# A nanobody against ribosomal protein bL9

The target is bL9, a protein of the large ribosomal subunit, here from bacteria of the candidate phyla.

Target sequence: MAKRKVENKTIEVILLQADKHLGEKFEIVKVKPIFARNILLPNNIAVLADTANKNMYAQKMKAAEEHRKKKASDLEDLFMKIQNDNGLVITKKANKDNTLYAKVDESDICSAIASAYGIEVDTHLFKLKKKINAVGSYNVPFLYKEIKKDVVVNVVAEKEAKKEEKAE

Starting nanobody: DVQLVESGGGLVQAGGSLGLSCAASGTTSDTYIVGWYRQAPGKQREMVATSISDTVTNYADSAKGRFTISRDNAKNTVYLQMNSLKPEDTAVYYCNYILAEGNRRPRNYWGQGTQVTVSS

In silico complex, binder last:
């Protein structure tokens, strides 16, 4: 008597805490049953997305979903602005060979976005393979859910100030 | 306020050459990114060449090896030398300056454009 089981199934859980790999707080995500049983459920990282738990967390899940929808809309608006501006600009000190004294990383990109556009973006959403070490124009991948963009980042050399203006 | 005036466009036969220039006037900053963009009928405006210093340039694949961007900072002028022209290069060419100060939102300035027509 032979028994066969097909094991490609996922189950849905409600996250009780945000996880960089799984999803955001109060998001329903699909996980392998063994991972949920052995790690997520026992450690109160998630609960099963059954009817009782969906009812228990309904208001928090609705508020979290509305927050995520607004975040996605704000990101699309941001990328339209960056595209219309022909890219983000980051000014850095460079030597005569256009090599940066301090490399540009995802934190620098997010700081420039906040400074230029007033929007905070999580650094982990930028997928910069190697820190930028030179003046130039770069396409930096960005990924959030279904939003996939190449963000143009223009790294320019800081010029020594010729204006002496501090006195206003 | 930066004002940009392009010149040098015209009609040229395939295989020929043409030099464009863009004179800038008004307040300027050495943190400029300068460049040339083009727009063919029915297509979106596309980058052709940019310059982020005397030594760092970027070219669209369609322009590499044929076009050369250069700057004369004393005259506040940027140039685009176009060689080995093809009918596909027919477009309105625009000069672009990008001003950025202290990681503020960059301001883009555009000229009115100059027509380049390459006949076969």
């Amino acid at each position: 008597m032979a028994k066969r089981k097909v094991e490609n199934k996922t189950i849905e859980v409600i996250l009780l805490q945000a996880d960089k790999h799984l999803g955001e707080k109060f998001e329903i995500v699909k996980v392998k049953p063994i991972f949920a049983r052995n790690i997520l459920l026992p450690n109160n990282i998630a609960v099963l997305a059954d009817t009782a738990n969906k009812n228990m967390y309904a208001q928090k899940m609705k508020a979290a979903e509305e927050h995520r929808k607004k975040k996605a809309s704000d990101l699309e608006d941001l990328f339209m602005k960056i595209q219309n501006d022909n890219g983000l600009v980051i000014t850095k000190k460079a030597n005569k060979d256009n090599t940066l004294y301090a490399k540009v990383d995802e934190s620098d990109i997010c700081s420039a976005i906040a400074s230029a556009y007033g929007i905070e973006v999580d650094t982990h959403l930028f997928k910069l393979k190697k820190k930028i070490n030179a003046v130039g124009s770069y396409n930096v991948p960005f990924l959030y859910k279904e939003i996939k963009k190449d963000v143009v980042v223009n790294v320019v050399a800081e010029k020594e100030a010729k204006k002496e203006e501090k006195a206003e | 306020d930066v004002q940009l005036v392009e010149s040098g466009g015209g009609l040229v036969q395939a295989g020929g050459s043409l030099g464009l220039s863009c004179a800038a006037s008004g307040t300027t900053s050495d943190t400029y990114i300068v460049g040339w963009y083009r727009q063919a009928p029915g297509k979106q405006r596309e980058m052709v060449a940019t310059s982020i210093s005397d030594t760092v340039t970027n070219y669209a694949d369609s322009a590499k090896g044929r076009f050369t961007i250069s700057r004369d900072n004393a005259k506040n002028t940027v140039y685009l030398q176009m060689n080995s022209l093809k009918p596909e290069d027919t477009a309105v060419y625009y000069c672009n300056y990008i001003l950025a100060e202290g990681n503020r939102r960059p301001r883009n300035y555009w000229g009115q454009g100059t027509q380049v027509t390459v006949s076969s």

Residues are numbered sequentially along each chain, without an antibody numbering scheme. All structures and changes in binding come from computation, not measurement.

The site has two sides. On one, CDR3 lies across target D85, N86 and V89, where a helix runs through a loop into a strand, and reaches helical A116 and Y117. On the other, CDR1 and CDR2 cover target strand residues G136, S137, N154 and V156, along with loop residues N98, V135 and K159. Each trial modifies the current lead, the best design so far, and is compared with it.

## CDR3 and target D85 and N86

Trial 1 combines I33V, S53G and N108D and is predicted to weaken binding greatly. In the starting design, I33 of CDR1 rests against target N154 and V156, while S53 of CDR2 has no stable partner. N108 of CDR3 hydrogen-bonds to target N86 and the backbone of D85. The variant cannot be placed reliably on the target. Aspartate would remove a hydrogen-bond donor and bring a negative charge near target D85, a plausible penalty, although the three substitutions cannot be judged separately.

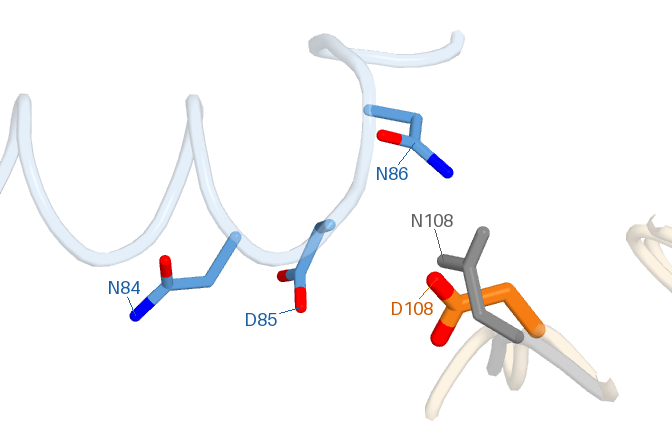
N108D, overlaid on the earlier pose, with the old side chain gray, the new one orange and target N84, D85 and N86 blue. Dashes in these pictures mark polar contacts in a single prediction; the description keeps to bonds found in a majority of the models.

Trial 2 makes I98R in CDR3, and predicted binding is essentially unchanged. The isoleucine only grazes target D85, N86 and V89. Arginine lies against target N86 and V89 and hydrogen-bonds to the backbone of D85, N86 and G87. These bonds may merely repay the cost of taking a charged, flexible side chain out of water. The starting design remains the current lead.

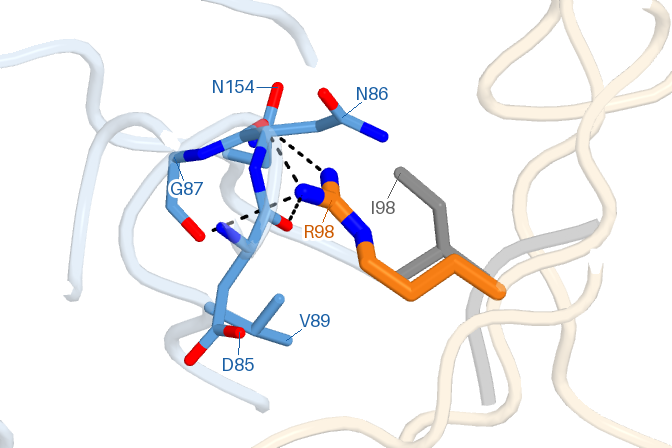
I98R beside target D85, N86, G87 and V89.

## CDR2 and the target strands

Trial 3, I52L in CDR2, is predicted to strengthen binding. Isoleucine contacts target V135, G136, S137 and V156. Leucine keeps G136 and S137 but exchanges the valines for target N154. The two side chains are equal in size and differ in where they branch, so the gain probably reflects a better fit of shape to these strands. I52L is carried forward.

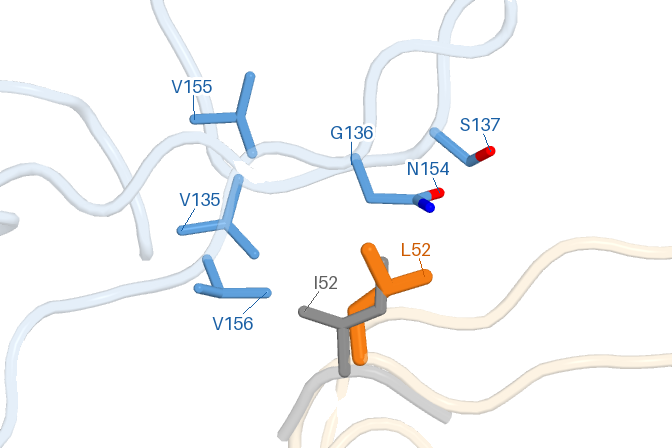
I52L among target V135, G136, S137, N154 and V156.

## The CDR3 stem and the CDR2 loop

Trial 4 introduces D54E, I98R and L99D, which together are predicted to be harmless but no help. Binder positions 54 in CDR2 and 99 in CDR3 have no lasting target contact before or after. R98 again meets target N86 and V89 and bonds to the backbone of D85 and N86, and a backbone hydrogen bond appears between binder A100 and target T91. The extra bonds bring no net gain, and the substitutions are not kept.

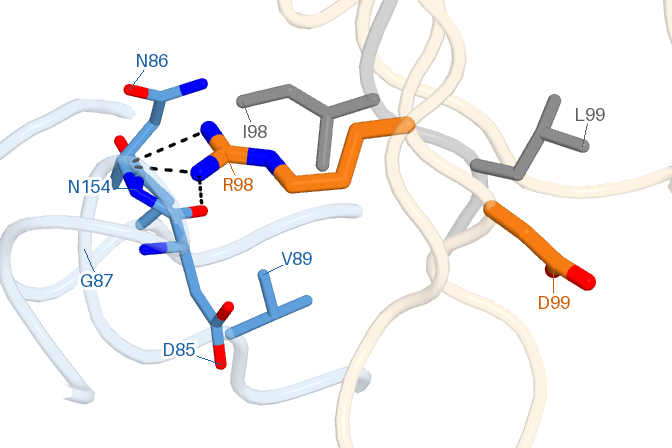
I98R and L99D with target D85, N86, G87 and V89.

Trial 5 tests I98R alone, now on the L52 background, and the modelled interface neither improves nor deteriorates. Arginine replaces the isoleucine's glancing contacts with packing against target N86 and bonds to the backbone of D85 and N86. This repeat suggests that its companions in trial 4 are not hiding a benefit.

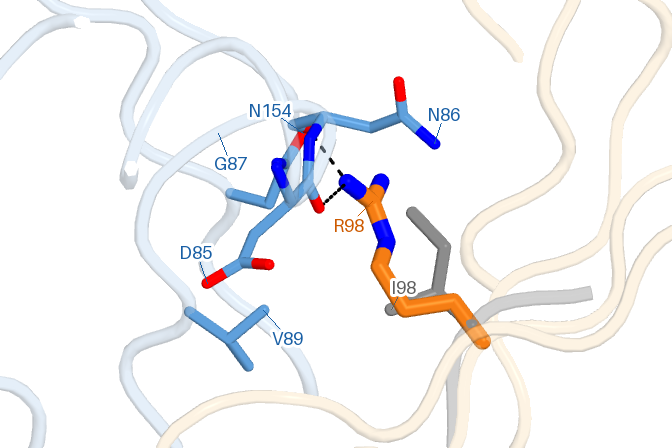
I98R near target D85, N86, G87 and V89.

Trial 6, V56M in CDR2, is predicted to impair binding severely. Valine sits against target N98 and V135, whereas the methionine variant has no dependable bound arrangement. Both side chains are hydrophobic, so this spot seems to favor a short, branched shape over a long, flexible one. V56 stays.

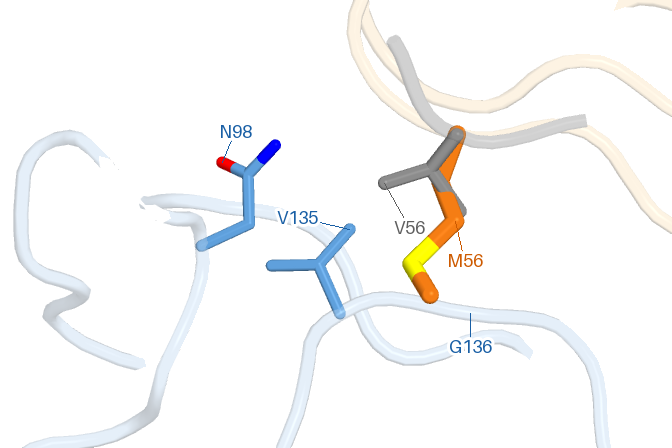
V56M beside target N98, V135 and G136.

With V34M, D54E and I98R in trial 7, predicted binding is about the same. Neither position 34 in CDR1 nor position 54 engages the target steadily, with either side chain. R98 presses against target N86 and bonds to its backbone, again with no advantage over the loosely contacting isoleucine. The current lead stands.

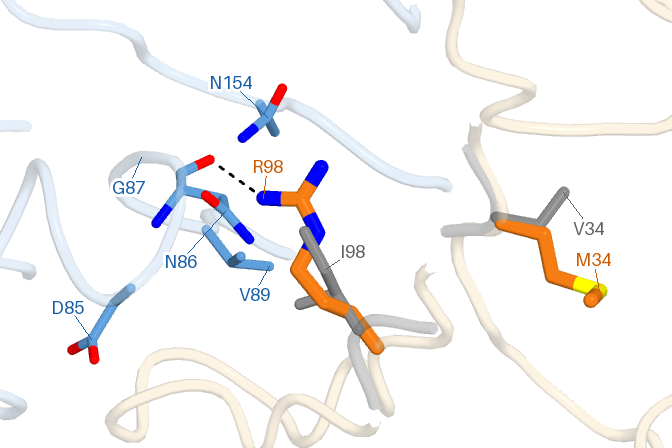
I98R and V34M with target D85, N86, V89 and N154.

Trial 8 puts I98H, R105I and N108Y into CDR3, and predicted binding is sharply reduced. In the current lead, R105 forms a salt bridge with target D85 and lies against A116 and Y117. Isoleucine cannot make that bridge. Tyrosine replaces the small amide that bonds to target D85 and N86, and histidine adds a ring nearby. Any of these could contribute, but the variant has no trustworthy pose to inspect, and it is dropped.

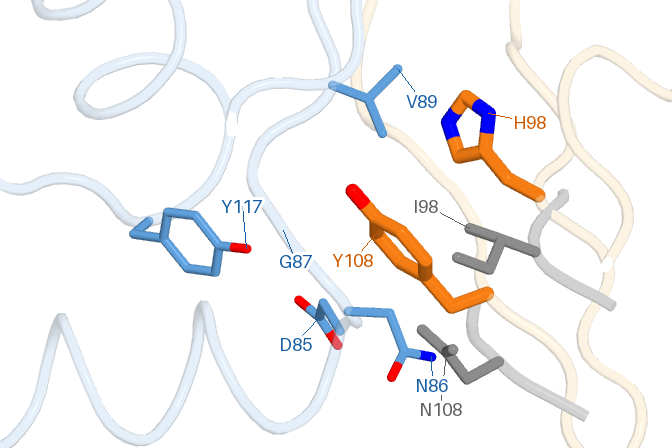
N108Y and I98H with target D85, N86, V89 and Y117.

Trial 9 isolates D54E, which is predicted to be neutral. The side chain grows by one carbon, keeps its charge and still has no steady partner on the target. Elsewhere, binder N103 settles against target S115 without evident benefit. The current lead keeps D54.

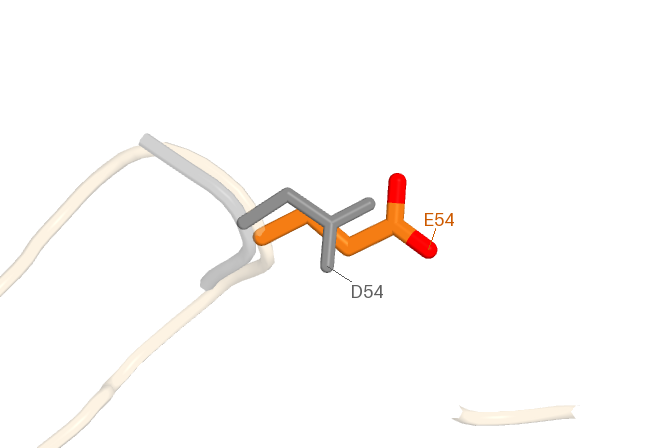
D54E, with no target residue close enough to be drawn.

## CDR1 and its neighboring loops

Trial 10 combines S29K, V34M and I98M, and predicted binding is improved. In CDR1, S29 only brushes target K159, whereas lysine reaches A161. M34, like the valine before it, makes no regular contact. In CDR3, M98 turns marginal contacts into packing against target N86 and V89, while elsewhere binder L52 loses its contact with target N154.

A flexible, uncharged methionine may fill the space at binder position 98 without arginine's cost of shedding water. However, no trial isolates I98M or S29K, so the credit belongs to the combination. All three substitutions join I52L in the current lead.

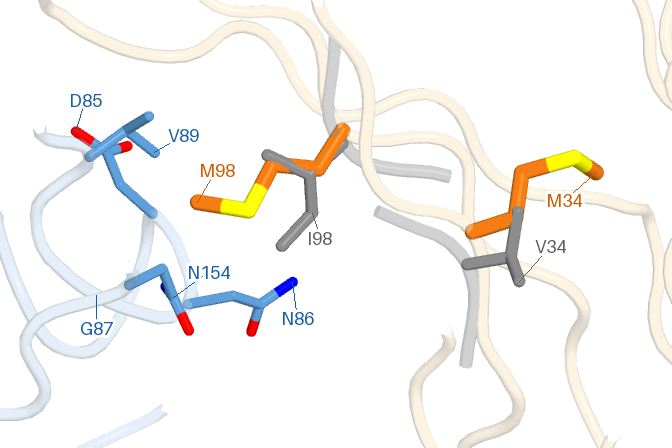
I98M and V34M with target D85, N86, V89 and N154.

Trial 11 makes I33F, L52Q and V56F, and the modelled interface deteriorates badly. Where I33 rests on target N154 and V156, F33 only skims S137 and N154. Q52 leaves target G136 and S137 for V156 and A157, bonding to the latter's backbone. F56 keeps target N98 but loses V135, and binder R105 loses its packing against target D85. The two rings may be too bulky to let the loops seat as before, though the glutamine could share the blame. None is kept.

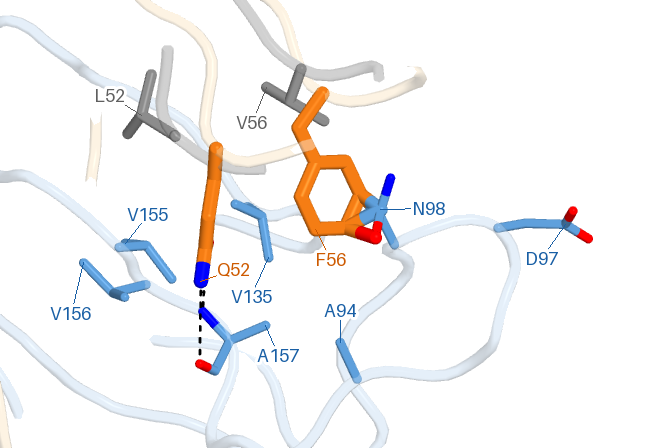
L52Q and V56F with target N98, V135, V156 and A157.

## CDR3 and the target helices

Trial 12, R104Q, leaves predicted binding much as it is. Arginine and glutamine alike make only faint contact with target A116, which suggests that the charge at this CDR3 position contributes little. The current lead retains R104.

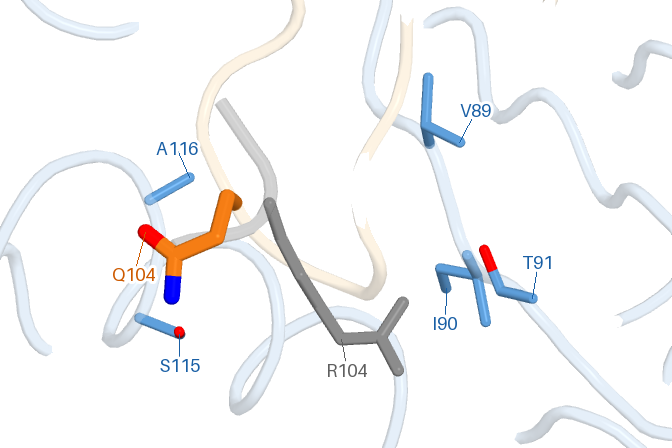
R104Q near target V89, T91, S115 and A116.

Trial 13 brings together V56F, N96D and R105N and is predicted to be very harmful. No convincing complex emerges, so only the old contacts offer clues. The variant replaces the valine that fits against target N98 and V135 and removes the charge that pairs with target D85. It also makes binder position 96, at the fringe of target N86, acidic. The individual effects are unresolved, and the variant is discarded.

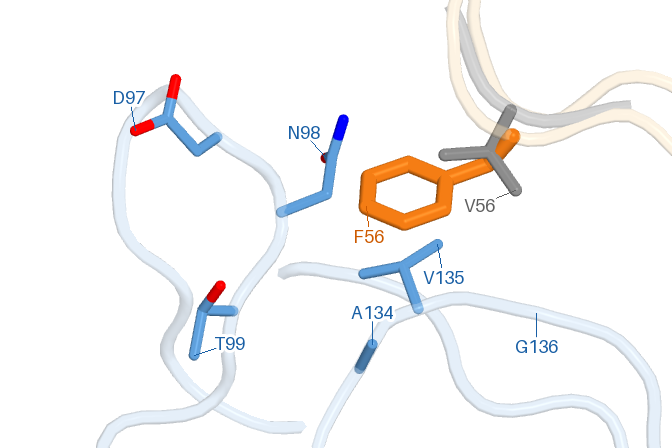
V56F, overlaid on the earlier pose, with target N98, V135 and G136.

In trial 14, K29I, N103Q and R105N are predicted to weaken binding markedly. In the current lead, K29 contacts target A161, N103 lightly touches target S115 and A116, and R105 pairs with target D85. The variant's placement is too uncertain to assign new contacts, and it is not kept. Every variant lacking R105 fares far worse, which points to an important role, although each carries other substitutions too.

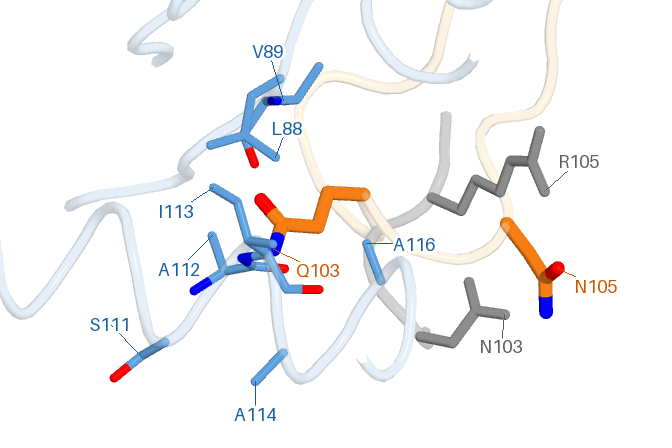
N103Q and R105N, overlaid on the earlier pose, with target V89, A112 and A116.

## The surfaces around target V156 and V89

Trial 15 tries L52Y, and predicted binding is roughly unchanged. Tyrosine trades leucine's contacts with target G136 and S137 for V135, V156 and a hydrogen bond to the A157 backbone. Meanwhile, binder I33 loses target V156, T55 loses its hydrogen bond to target N98, and R105 loses its packing against target D85. Local gains appear to be offset by losses elsewhere, and L52 stays.

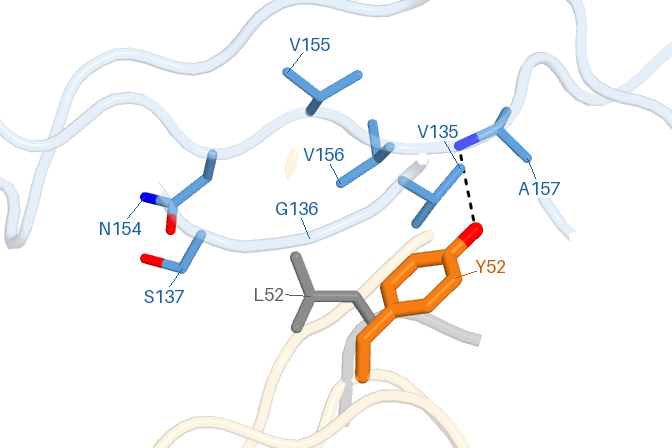
L52Y among target V135, G136, S137, V156 and A157.

Trial 16, M98F, is predicted to impair binding greatly. Methionine lies against target N86 and V89, but the phenylalanine variant finds no reliable pose. Since the long arginine is tolerated here, the likelier problem is the width and rigidity of the ring. M98 is retained.

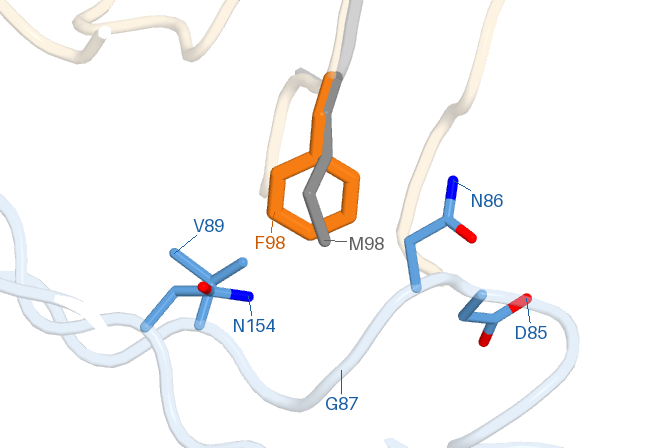
M98F, overlaid on the earlier pose, with target D85, N86, G87 and V89.

## The whole interface

The best design overall carries S29K, V34M, I52L and I98M. Its predicted binding is much improved over the start, and its modelled interface is of moderate confidence.

Final nanobody: DVQLVESGGGLVQAGGSLGLSCAASGTTKDTYIMGWYRQAPGKQREMVATSLSDTVTNYADSAKGRFTISRDNAKNTVYLQMNSLKPEDTAVYYCNYMLAEGNRRPRNYWGQGTQVTVSS

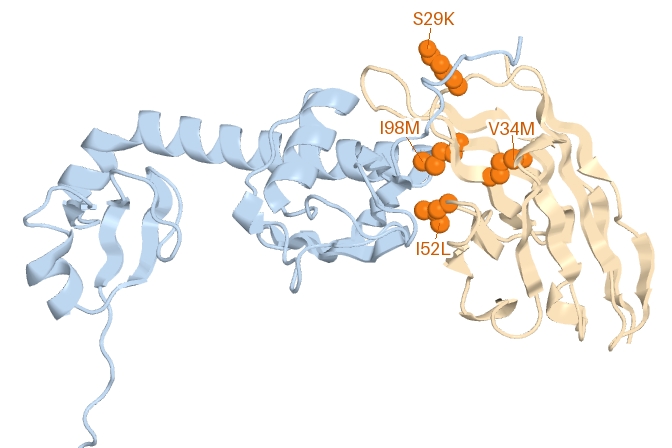
The final complex, with the target pale blue, the binder pale orange and the side chains that differ from the start as orange spheres.

Around target D85 and N86, the predictions favor keeping complementary polar groups: positively charged R105 for the salt bridge and the small amide of N108 for hydrogen bonds. The evidence for both comes from combined substitutions. Binder Y37 and W110 also flank target N86, while M98, A100 and P106 cover target V89. At binder position 98, flexible methionine belongs to the best combination, arginine adds bonds without benefit, and phenylalanine is best avoided.

Over the target's strands and adjoining loops, the predictions favor aliphatic side chains of the appropriate shape. At binder position 52, leucine does better than isoleucine, and tyrosine is tolerated. Position 56 prefers compact valine, with every variant carrying a larger residue there faring far worse. I33 seems worth keeping, though it is never changed alone, and K29 adds a contact with target A161 of uncertain individual value. Substitutions at binder positions 54 and 104, which scarcely engage the target, make little difference. Across this site, the predictions reward side-chain fit more than added hydrogen bonds.